A tryptophan in a loop near the end of a putative endonuclease sits at the heart of this binding site. On one side lies a helix carrying a methionine and another tryptophan; on the other runs a tail rich in glutamates. The binder is an antibody Fv. All structures and binding effects here come from computation rather than experiment.

Target: MYYAYIVASRSHNFYVGVTSDLMKRVWQHKEGIFEGYSKRYKCNRLVWFGAVLDAIAREKQLKGWSRVKKIGLIERQNPVWLDLSEGWGEEMVLPQQR

Starting design: VH: QVQLVQSGAEVKKPGSSVKVSCKASGGTFIYQYISWVRQAPGQGLEWMGWILLALDRENYAQKFQGRVIITADESSNTAYMELNSLKSEDTAVYYCAKKTPVNAKIGGETRRVLKSIWGQGTMVTVSS VL: DIVLTQTPLSLPVSLGDQASISCRSSQSLLSSGGNNYLHWYLQKPGQSPKLLIYKASKRGSGVPDRFSGSGSGTDFTLKISRVEAEDLGVYFCSQMFKDYKGTFGAGTKLELK

In silico complex, binder last:
């Protein structure tokens, strides 16, 4: 099963990706181990995802969308921009800092 | 406010199965995994597995692979753990647990944080 | 599975003593991002476990500063600078680092002499 996903910063900078293991990929974004845009802008909040049959085609499609179109996709199911991956980490404790 | 409420104690014979329920109330259900942990009398904690319903994904400890089935039903906000081919050493308290996001005041500011919530436990006794 | 080995299994103390508990992991729990994914729980008699220390050294909210955690990679230590009555119970180390498969140490019972 492949997933297309969007991670965002708190200022709504977006990163679009695809993966066969969404939990691991989100953890990698939160750890900041990818170089480039998502690390630089701290795009580590999972704001949208969906199962896909053709991950490459879906990724190209989403990366080609305007910012307004991506916002529409996110807000259709996640209007308050929650981090959908809250609680997926290996921690069982309340974080103390942001 | 967020609670996990488990089904009642059960007495089982060796070779049978048990299915323990865990109902979540006061919070979101599908985006957080629900874990199952057991504790035999006077013994330590033993992780059994978890389910994350939003991804239709389960994970099991090697010891229980093939004997444990963890499922969930979104409509009832309930997770289940079924343990098959019961033995006397399966006598234990079975817990469900989850992390849930909550708003909390820290230093006078409201922050969104995770709380670890455990069910009350379900005693399963396996005896001949 | 990652095996966590705790020592000692029983730790008799008097109130006011310093206590030290070790947890050794069969594999490194240090991520490439520099975090150690080893956690400590306290289970008081008749209660569910409660999180005490996360990511090796960070105290949970409301956890007194007499508790401290240290260590990296495979070797971790929990210290209590002055044991109080409410600290009695069983301490577990825990991880869910690789493959999202959790394990616990066997526990260390902190009890009065």
């Amino acid at each position: 099963m492949y997933y297309a996903y969007i991670v965002a910063s708190r200022s709504h900078n977006f990163y679009v990706g695809v993966t066969s293991d969404l939990m691991k990929r989100v953890w990698q974004h939160k750890e900041g181990i990818f170089e480039g845009y998502s690390k630089r802008y701290k795009c580590n909040r999972l704001v949208w995802f969906g199962a896909v049959l053709d991950a490459i085609a879906r990724e190209k499609q989403l990366k080609g969308w305007s910012r307004v179109k991506k916002i529409g996709l996110i807000e259709r199911q996640n209007p308050v921009w929650l981090d959908l991956s809250e609680g997926w980490g290996e921690e069982m404790v309340l974080p103390q800092q942001r | 406010q967020v609670q996990l409420v488990q089904s009642g104690a059960e007495v089982k014979k060796p070779g049978s199965s048990v299915k323990v329920s865990c109902k979540a109330s006061g919070g979101t259900f599908i985006y957080q995994y629900i874990s199952w942990v057991r504790q035999a009398p006077g013994q330590g904690l033993e992780w059994m597995g978890w389910i994350l319903l939003a991804l239709d994904r389960e994970n099991y400890a090697q010891k229980f692979q093939g004997r444990v089935i963890i499922t969930a039903d979104e409509s009832s906000n309930t997770a289940y753990m079924e343990l098959n081919s019961l033995k006397s050493e399966d006598t234990a308290v079975y817990y469900c647990a989850k992390k849930t996001p909550v708003n909390a005041k820290i230093g006078g500011e409201t922050r969104r944080v995770l709380k670890s919530i455990w069910g009350q436990g379900t005693m399963v006794t396996v005896s001949s | 599975d990652i095996v966590l080995t705790q020592t000692p299994l029983s730790l008799p103390v008097s109130l006011g003593d310093q206590a030290s508990i070790s947890c050794r992991s069969s594999q490194s729990l240090l991520s490439s991002g520099g975090n150690n994914y080893l956690h400590w729980y306290l289970q008081k008699p008749g209660q569910s476990p409660k999180l005490l220390i996360y990511k090796a050294s960070k105290r949970g909210s409301g956890v007194p500063d007499r508790f401290s955690g240290s260590g990296s990679g495979t070797d971790f230590t929990l210290k209590i600078s002055r044991v109080e009555a409410e600290d009695l119970g069983v301490y577990f180390c825990s991880q869910m680092f690789k493959d999202y498969k959790g394990t616990f140490g066997a526990g260390t019972k902190l009890e009065l002499k």

Numbering runs sequentially along each chain, without an antibody numbering scheme. Binder residues are labelled heavy-chain or light-chain, and all others belong to the target. Each candidate is compared with the baseline, the best design so far.

The first candidate is light-chain Y37L. This CDR-L1 tyrosine hydrogen-bonds to Trp27 and Glu31 and rests against both, as well as Glu90. Incorporating Y37L is predicted to leave affinity about the same, so the baseline stays. Leucine makes no lasting contact and the binder shifts; the contacts don't explain why the loss is tolerated.

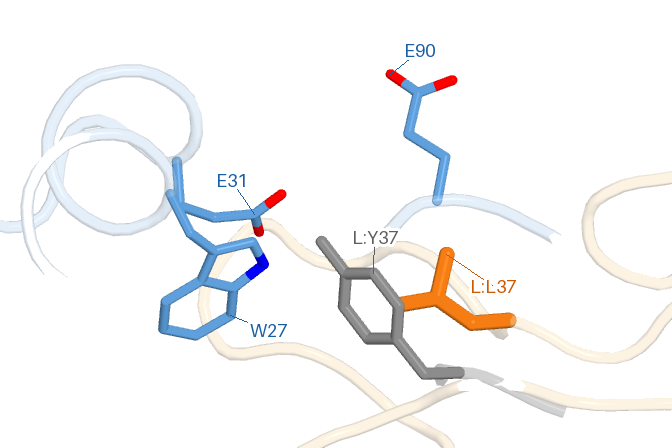
Light-chain Y37L near Trp27, Glu31 and Glu90, with the old side chain gray, the new one orange and target residues blue. Throughout, dashed lines are the polar contacts of just the one model drawn; a bond that most other predictions lack is treated as absent in the text.

Next comes heavy-chain Y33W + L114F with light-chain G33D + K55H. Heavy-chain Tyr33 leans on Trp88, and heavy-chain Leu114 touches Glu86 and Gly87 while pairing backbones with Leu94. Light-chain Gly33 grazes Glu31 and Ile33; light-chain Lys55 has no stable partner. Against the baseline, the set confers diminished predicted binding. The new aspartate puts a negative charge beside Glu31, which loses its hydrogen bonds to CDR-L1, and the phenylalanine lacks the Leu94 pairing. Repulsion plausibly contributes, though no substitution is isolated.

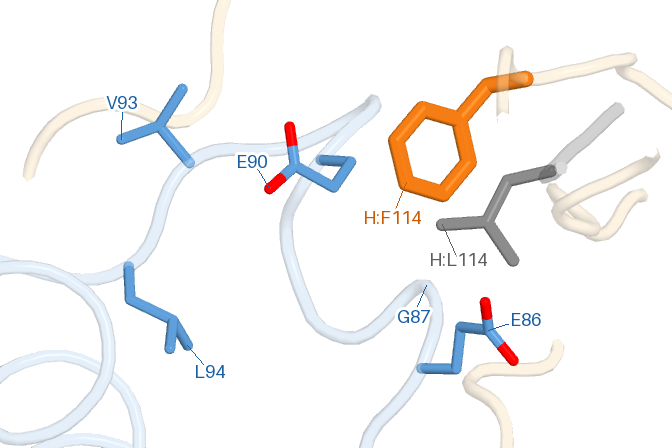
Heavy-chain L114F with Glu86, Gly87, Glu90, Val93 and Leu94.

Heavy-chain Y33F + A54M + L55F with light-chain Y37A changes both tyrosines again, along with CDR-H2. There, heavy-chain Ala54 brushes Phe49, while heavy-chain Leu55 nestles among Tyr3, Leu22, Met23, Phe49 and Trp88. The model expects binding to fall sharply, and cannot place the binder reliably. Larger side chains may overcrowd that hydrophobic pocket, but any of the four could be responsible.

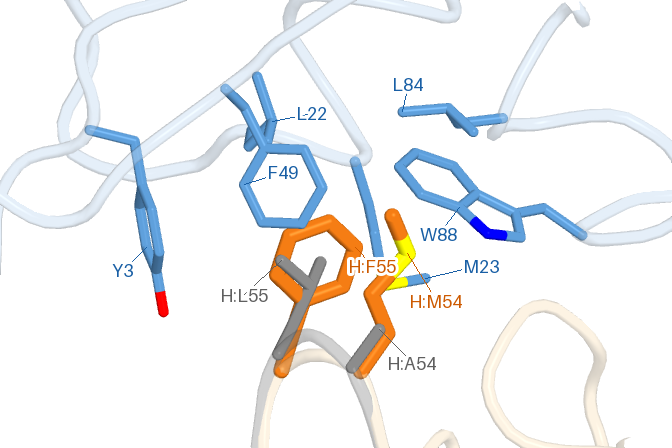
Heavy-chain A54M + L55F with Tyr3, Leu22, Met23, Phe49, Leu84 and Trp88.

Heavy-chain Y33H + R111T with light-chain Y54L + S61Q replaces the tyrosine beside Trp88 and three residues that only skim the tail. Incorporating them should leave predicted affinity essentially unaltered. Histidine keeps Trp88 and adds Met23, threonine meets Pro95, and leucine meets Glu91 and Met92. These positions seem adaptable, although gains and losses could be cancelling.

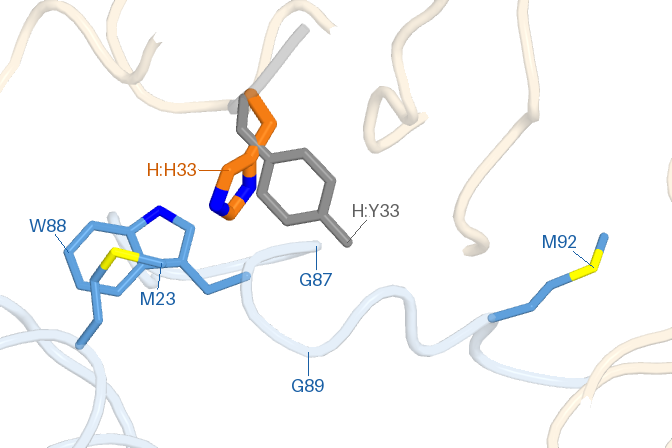
Heavy-chain Y33H with Met23, Gly87, Trp88, Gly89 and Met92.

Light-chain M96Y replaces a CDR-L3 methionine lying against Glu90. Judged against the baseline, it confers weaker modelled binding. Tyrosine touches Gly89 and Glu91 instead, and the binder shifts: Met92 and Val93 leave light-chain Leu51, and the tail finds new heavy-chain partners. A rigid ring may displace a tail that flexible methionine accommodates.

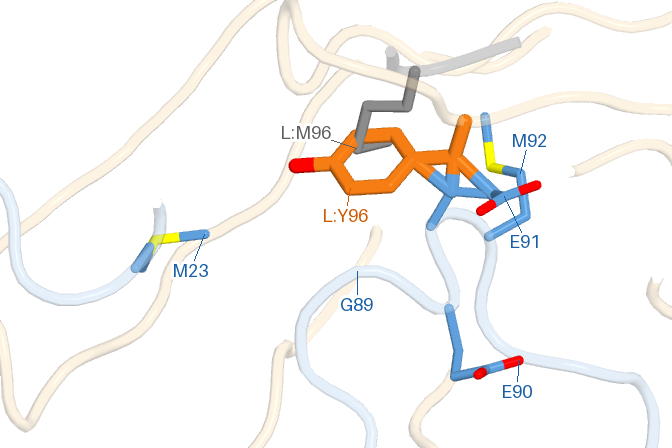
Light-chain M96Y with Met23, Gly89, Glu90, Glu91 and Met92.

Heavy-chain W50T swaps out a CDR-H2 tryptophan that sits against Met23. The model expects binding to drop steeply, and no dependable complex emerges. Threonine is probably too small to cover the methionine, and the indole ring may also brace neighbouring loops.

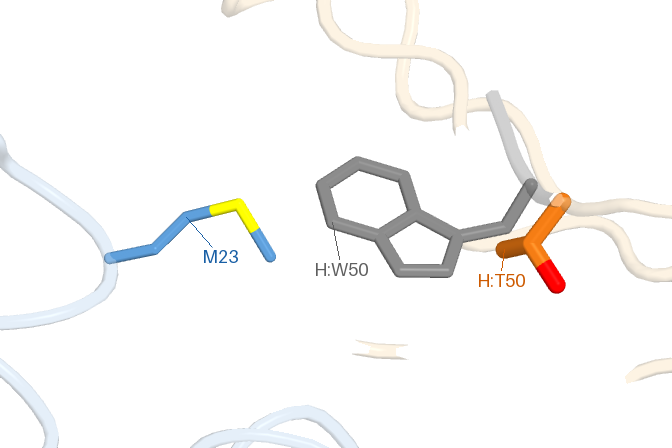
Heavy-chain W50T beside Met23.

Light-chain Y100W alters a CDR-L3 tyrosine that touches Met23 and Lys24 and hydrogen-bonds to their backbone. Incorporating it is predicted to boost affinity, and it joins the baseline. Tryptophan gives up those bonds and spans Met23, Trp27 and Gly89, while the binder shifts and heavy-chain Lys99 gains a salt bridge to Glu91. This patch seems to value a broad nonpolar ring over a hydroxyl.

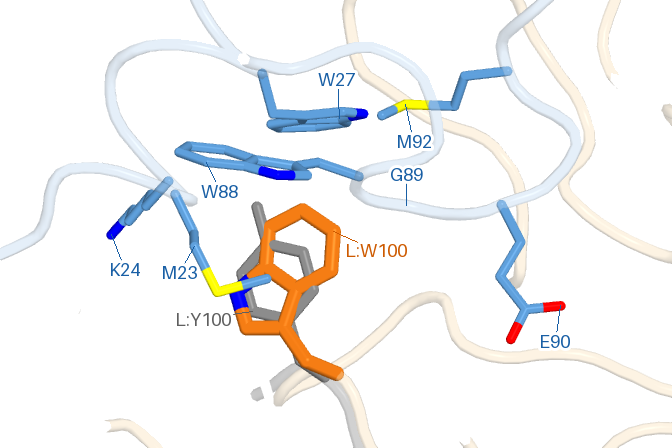
Light-chain Y100W with Met23, Lys24, Trp27, Trp88, Gly89, Glu90 and Met92.

Heavy-chain V113T makes a CDR-H3 valine that touches Leu94 more polar. Against the new baseline, it confers no real change in predicted binding. Threonine loses the contact, but heavy-chain Ser116 picks up Leu94, perhaps compensating.

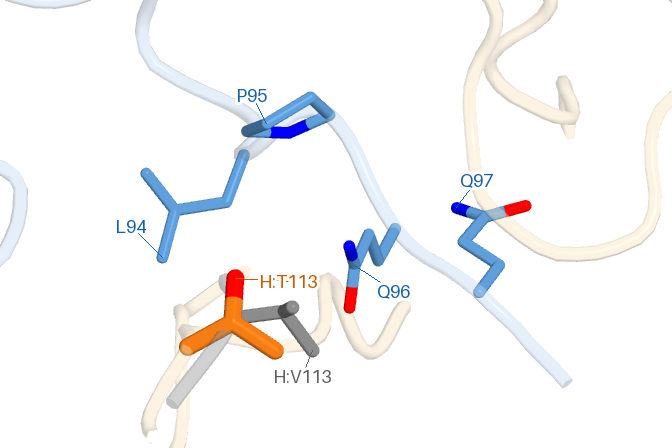
Heavy-chain V113T with Leu94, Pro95, Gln96 and Gln97.

Heavy-chain A54V comes with light-chain H39K + S61Y + W100H. The alanine and serine graze Phe49 and Pro95 respectively, the histidine touches Glu91, and the tryptophan covers Met23, Trp27 and Gly89. The model expects binding to fall a long way. The lysine bonds to the backbone of Glu90, and light-chain His100 ends up at Met92 and Val93 in a shifted complex. Losing the large ring from the helix is a likely cause, though not an isolated one.

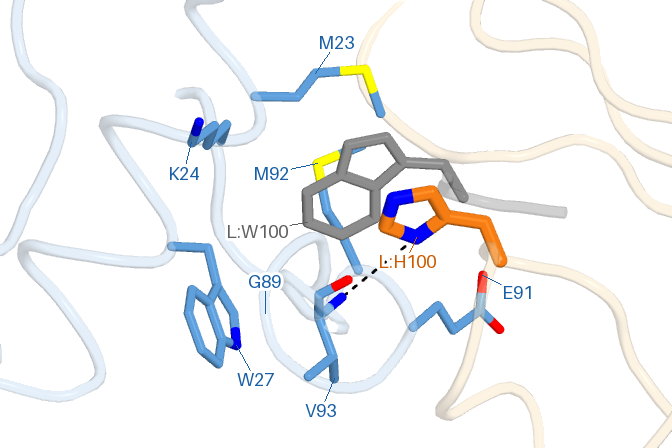
Light-chain W100H with Met23, Lys24, Trp27, Gly89, Glu91, Met92 and Val93.

Heavy-chain R111V + L114I with light-chain R59L + W100V replaces two arginines without steady partners, the leucine against Glu86 and Gly87, and that same tryptophan. Incorporating these is predicted to reduce affinity greatly, leaving the binder's position uncertain. Valine probably cannot cover Met23 and Trp27, and isoleucine's branching near the backbone may also disturb CDR-H3.

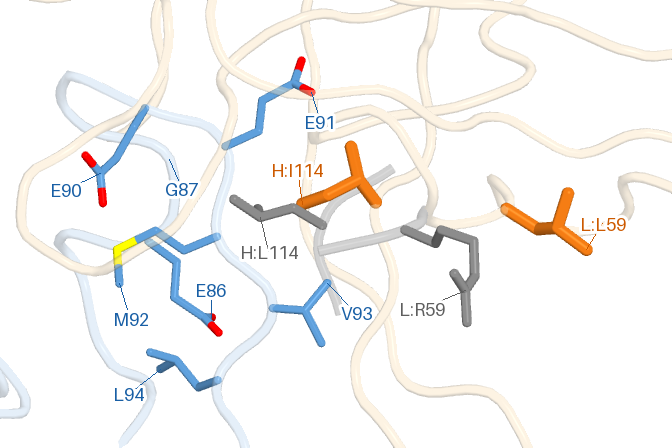
Heavy-chain L114I and light-chain R59L with Glu86, Gly87 and Glu90 through Leu94.

Heavy-chain Y33L changes the CDR-H1 tyrosine, which by now touches Met23 and Trp88 and bonds to the backbone of Gly89. Judged against the baseline, it confers improved modelled binding and is carried forward. Leucine keeps both nonpolar contacts, while the hydrogen bond disappears, as does heavy-chain Lys99's bridge to Glu91. A compact hydrophobic side chain may let the binder settle better as it shifts, but the contacts alone don't explain the gain.

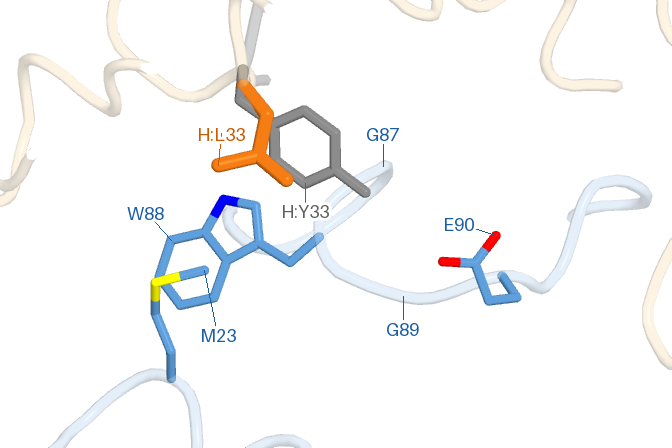
Heavy-chain Y33L with Met23, Gly87, Trp88, Gly89 and Glu90.

In light-chain L30V + G33S + K98Q + G102L, only the glycine at 33 starts with a steady contact, a backbone hydrogen bond to Glu31. The model expects binding to rise, so all four enter the baseline. Serine hydrogen-bonds to Glu31, glutamine brushes Trp27, and the other two stay clear of the target. Elsewhere, heavy-chain Glu109 bonds to Gln96. A neutral donor should suit Glu31 better than the earlier aspartate, but credit belongs to the group.

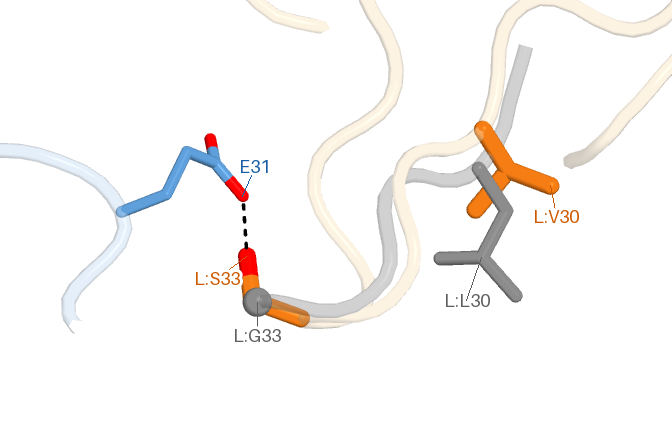
Light-chain L30V + G33S near Glu31.

Light-chain R59L now appears alone, at a CDR-L2 arginine with no lasting target contact. Incorporating it is not expected to alter affinity appreciably. Leucine also stays clear, suggesting this substitution was not behind the earlier group's steep decline.

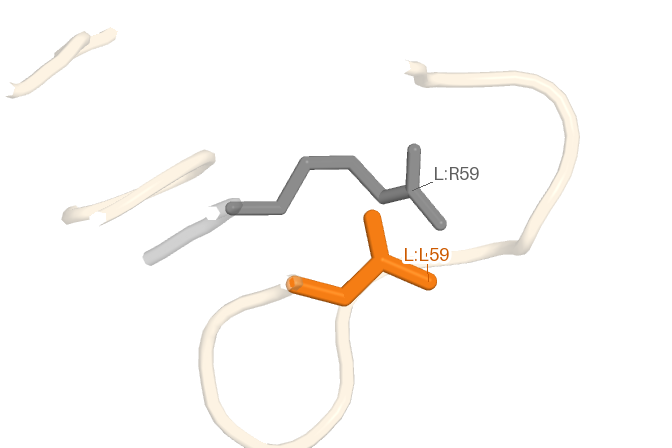
Light-chain R59L, with no target residue near enough to draw.

Light-chain G60Q adds a side chain to the neighbouring glycine, also without a stable partner. Compared with the baseline, predicted binding is about unchanged. Glutamine just reaches Met92, probably too lightly to matter.

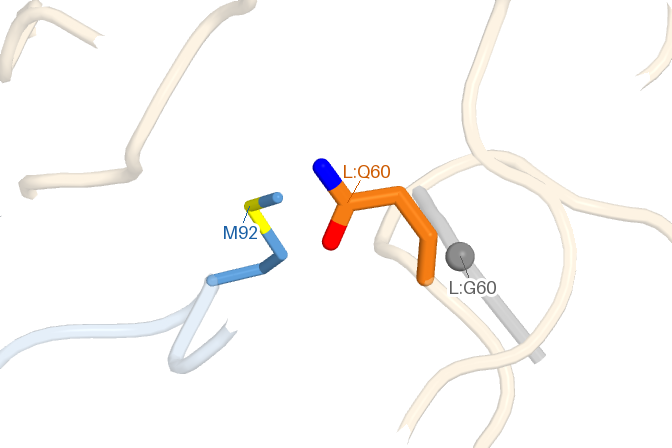
Light-chain G60Q beside Met92.

Light-chain K58N removes a charge from the same loop, where the lysine has no steady contact. The model expects binding to hold, and asparagine finds no partner either. As in the previous two candidates, heavy-chain Glu109 and Arg111 let go of Gln96, which suggests those contacts contribute little.

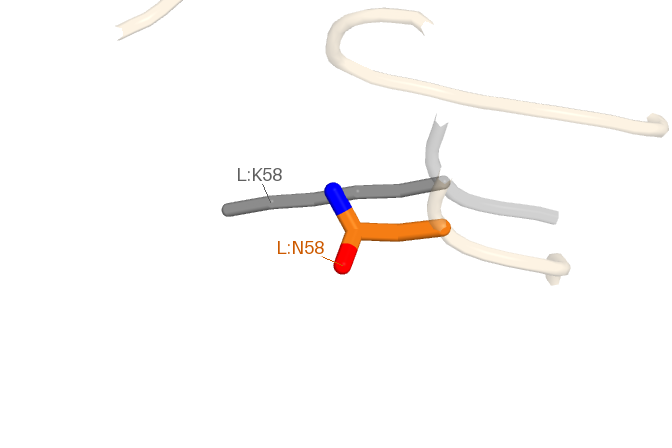
Light-chain K58N, with no target residue close enough to show.

Heavy-chain Y31S + V113I + L114A comes with light-chain Y37L. Heavy-chain Tyr31 lies against Phe49 and Leu84, and heavy-chain Val113 skims the tail. Heavy-chain Leu114 touches Gly87, Glu91 and Leu94 and pairs backbones with Met92, while light-chain Tyr37 holds Trp27 and Glu31. Incorporating the set is predicted to cut affinity sharply. Serine keeps only a backbone bond to Trp88, isoleucine and alanine merely graze Glu86, and CDR-H3 loses its backbone pairing with the tail. Since Y37L was tolerated on an earlier baseline, the shrunken heavy-chain residues are the likelier causes.

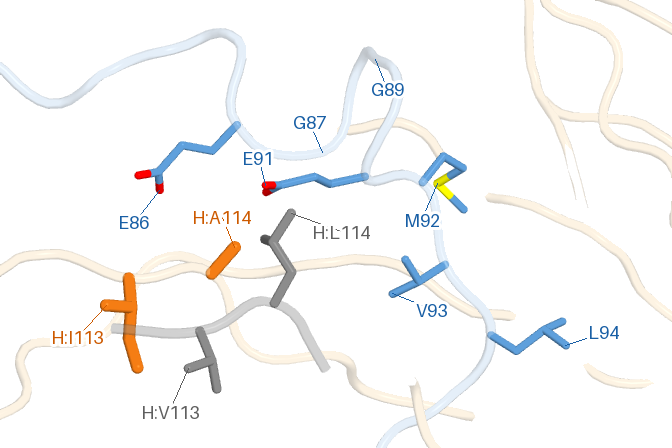
Heavy-chain V113I + L114A with Glu86, Gly87, Gly89 and Glu91 through Leu94.

Light-chain Q98F puts a ring where glutamine brushes Trp27. Judged against the baseline, it confers diminished predicted binding. Phenylalanine does settle against Trp27, but heavy-chain Arg112 and Leu114 lose their backbone bonds to Leu94 and Met92. The local gain seems to cost a better hold on the tail.

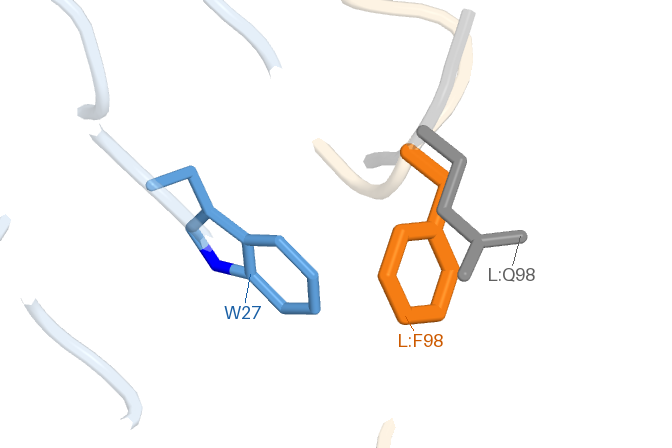
Light-chain Q98F beside Trp27.

The best design carries heavy-chain Y33L and light-chain L30V + G33S + K98Q + Y100W + G102L. It is predicted to bind far better than the start, with a confidently modelled interface.

Final design: VH: QVQLVQSGAEVKKPGSSVKVSCKASGGTFIYQLISWVRQAPGQGLEWMGWILLALDRENYAQKFQGRVIITADESSNTAYMELNSLKSEDTAVYYCAKKTPVNAKIGGETRRVLKSIWGQGTMVTVSS VL: DIVLTQTPLSLPVSLGDQASISCRSSQSLVSSSGNNYLHWYLQKPGQSPKLLIYKASKRGSGVPDRFSGSGSGTDFTLKISRVEAEDLGVYFCSQMFQDWKLTFGAGTKLELK

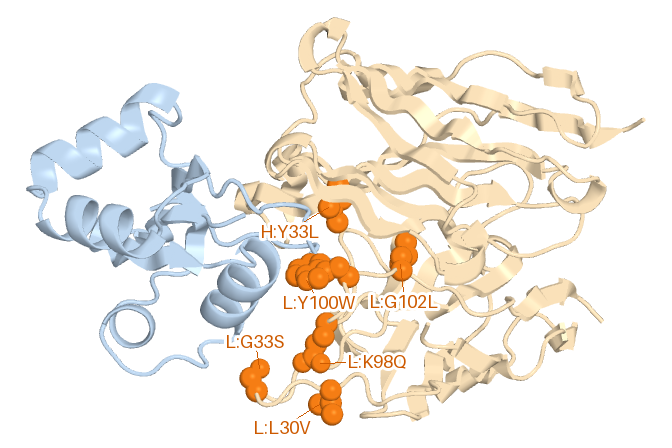
The final complex, with the target pale blue, the binder pale orange and side chains that differ from the start as orange spheres.

Above all, the predictions favor hydrophobic cover for Met23 and Trp88: tryptophans at heavy-chain 50 and light-chain 100, and a compact leucine at heavy-chain 33. Heavy-chain Leu52, Leu55 and Tyr31 complete that surface, extending it to Phe49, though none was changed alone.

Around it, the favored design offers Glu31 neutral hydrogen-bond donors from light-chain Ser31, Ser33, Asn35 and Tyr37, and meets Glu86 and Glu90 with positive charges from heavy-chain Arg112 and Lys99. Heavy-chain Arg112 and Leu114 also pair backbones with the tail, an arrangement that seems worth protecting. Light-chain positions 58 to 60 appear to matter little.

The predictions argue against shrinking either tryptophan, against aromatic rings at light-chain 96 and 98, and, more tentatively, against a negative charge beside Glu31.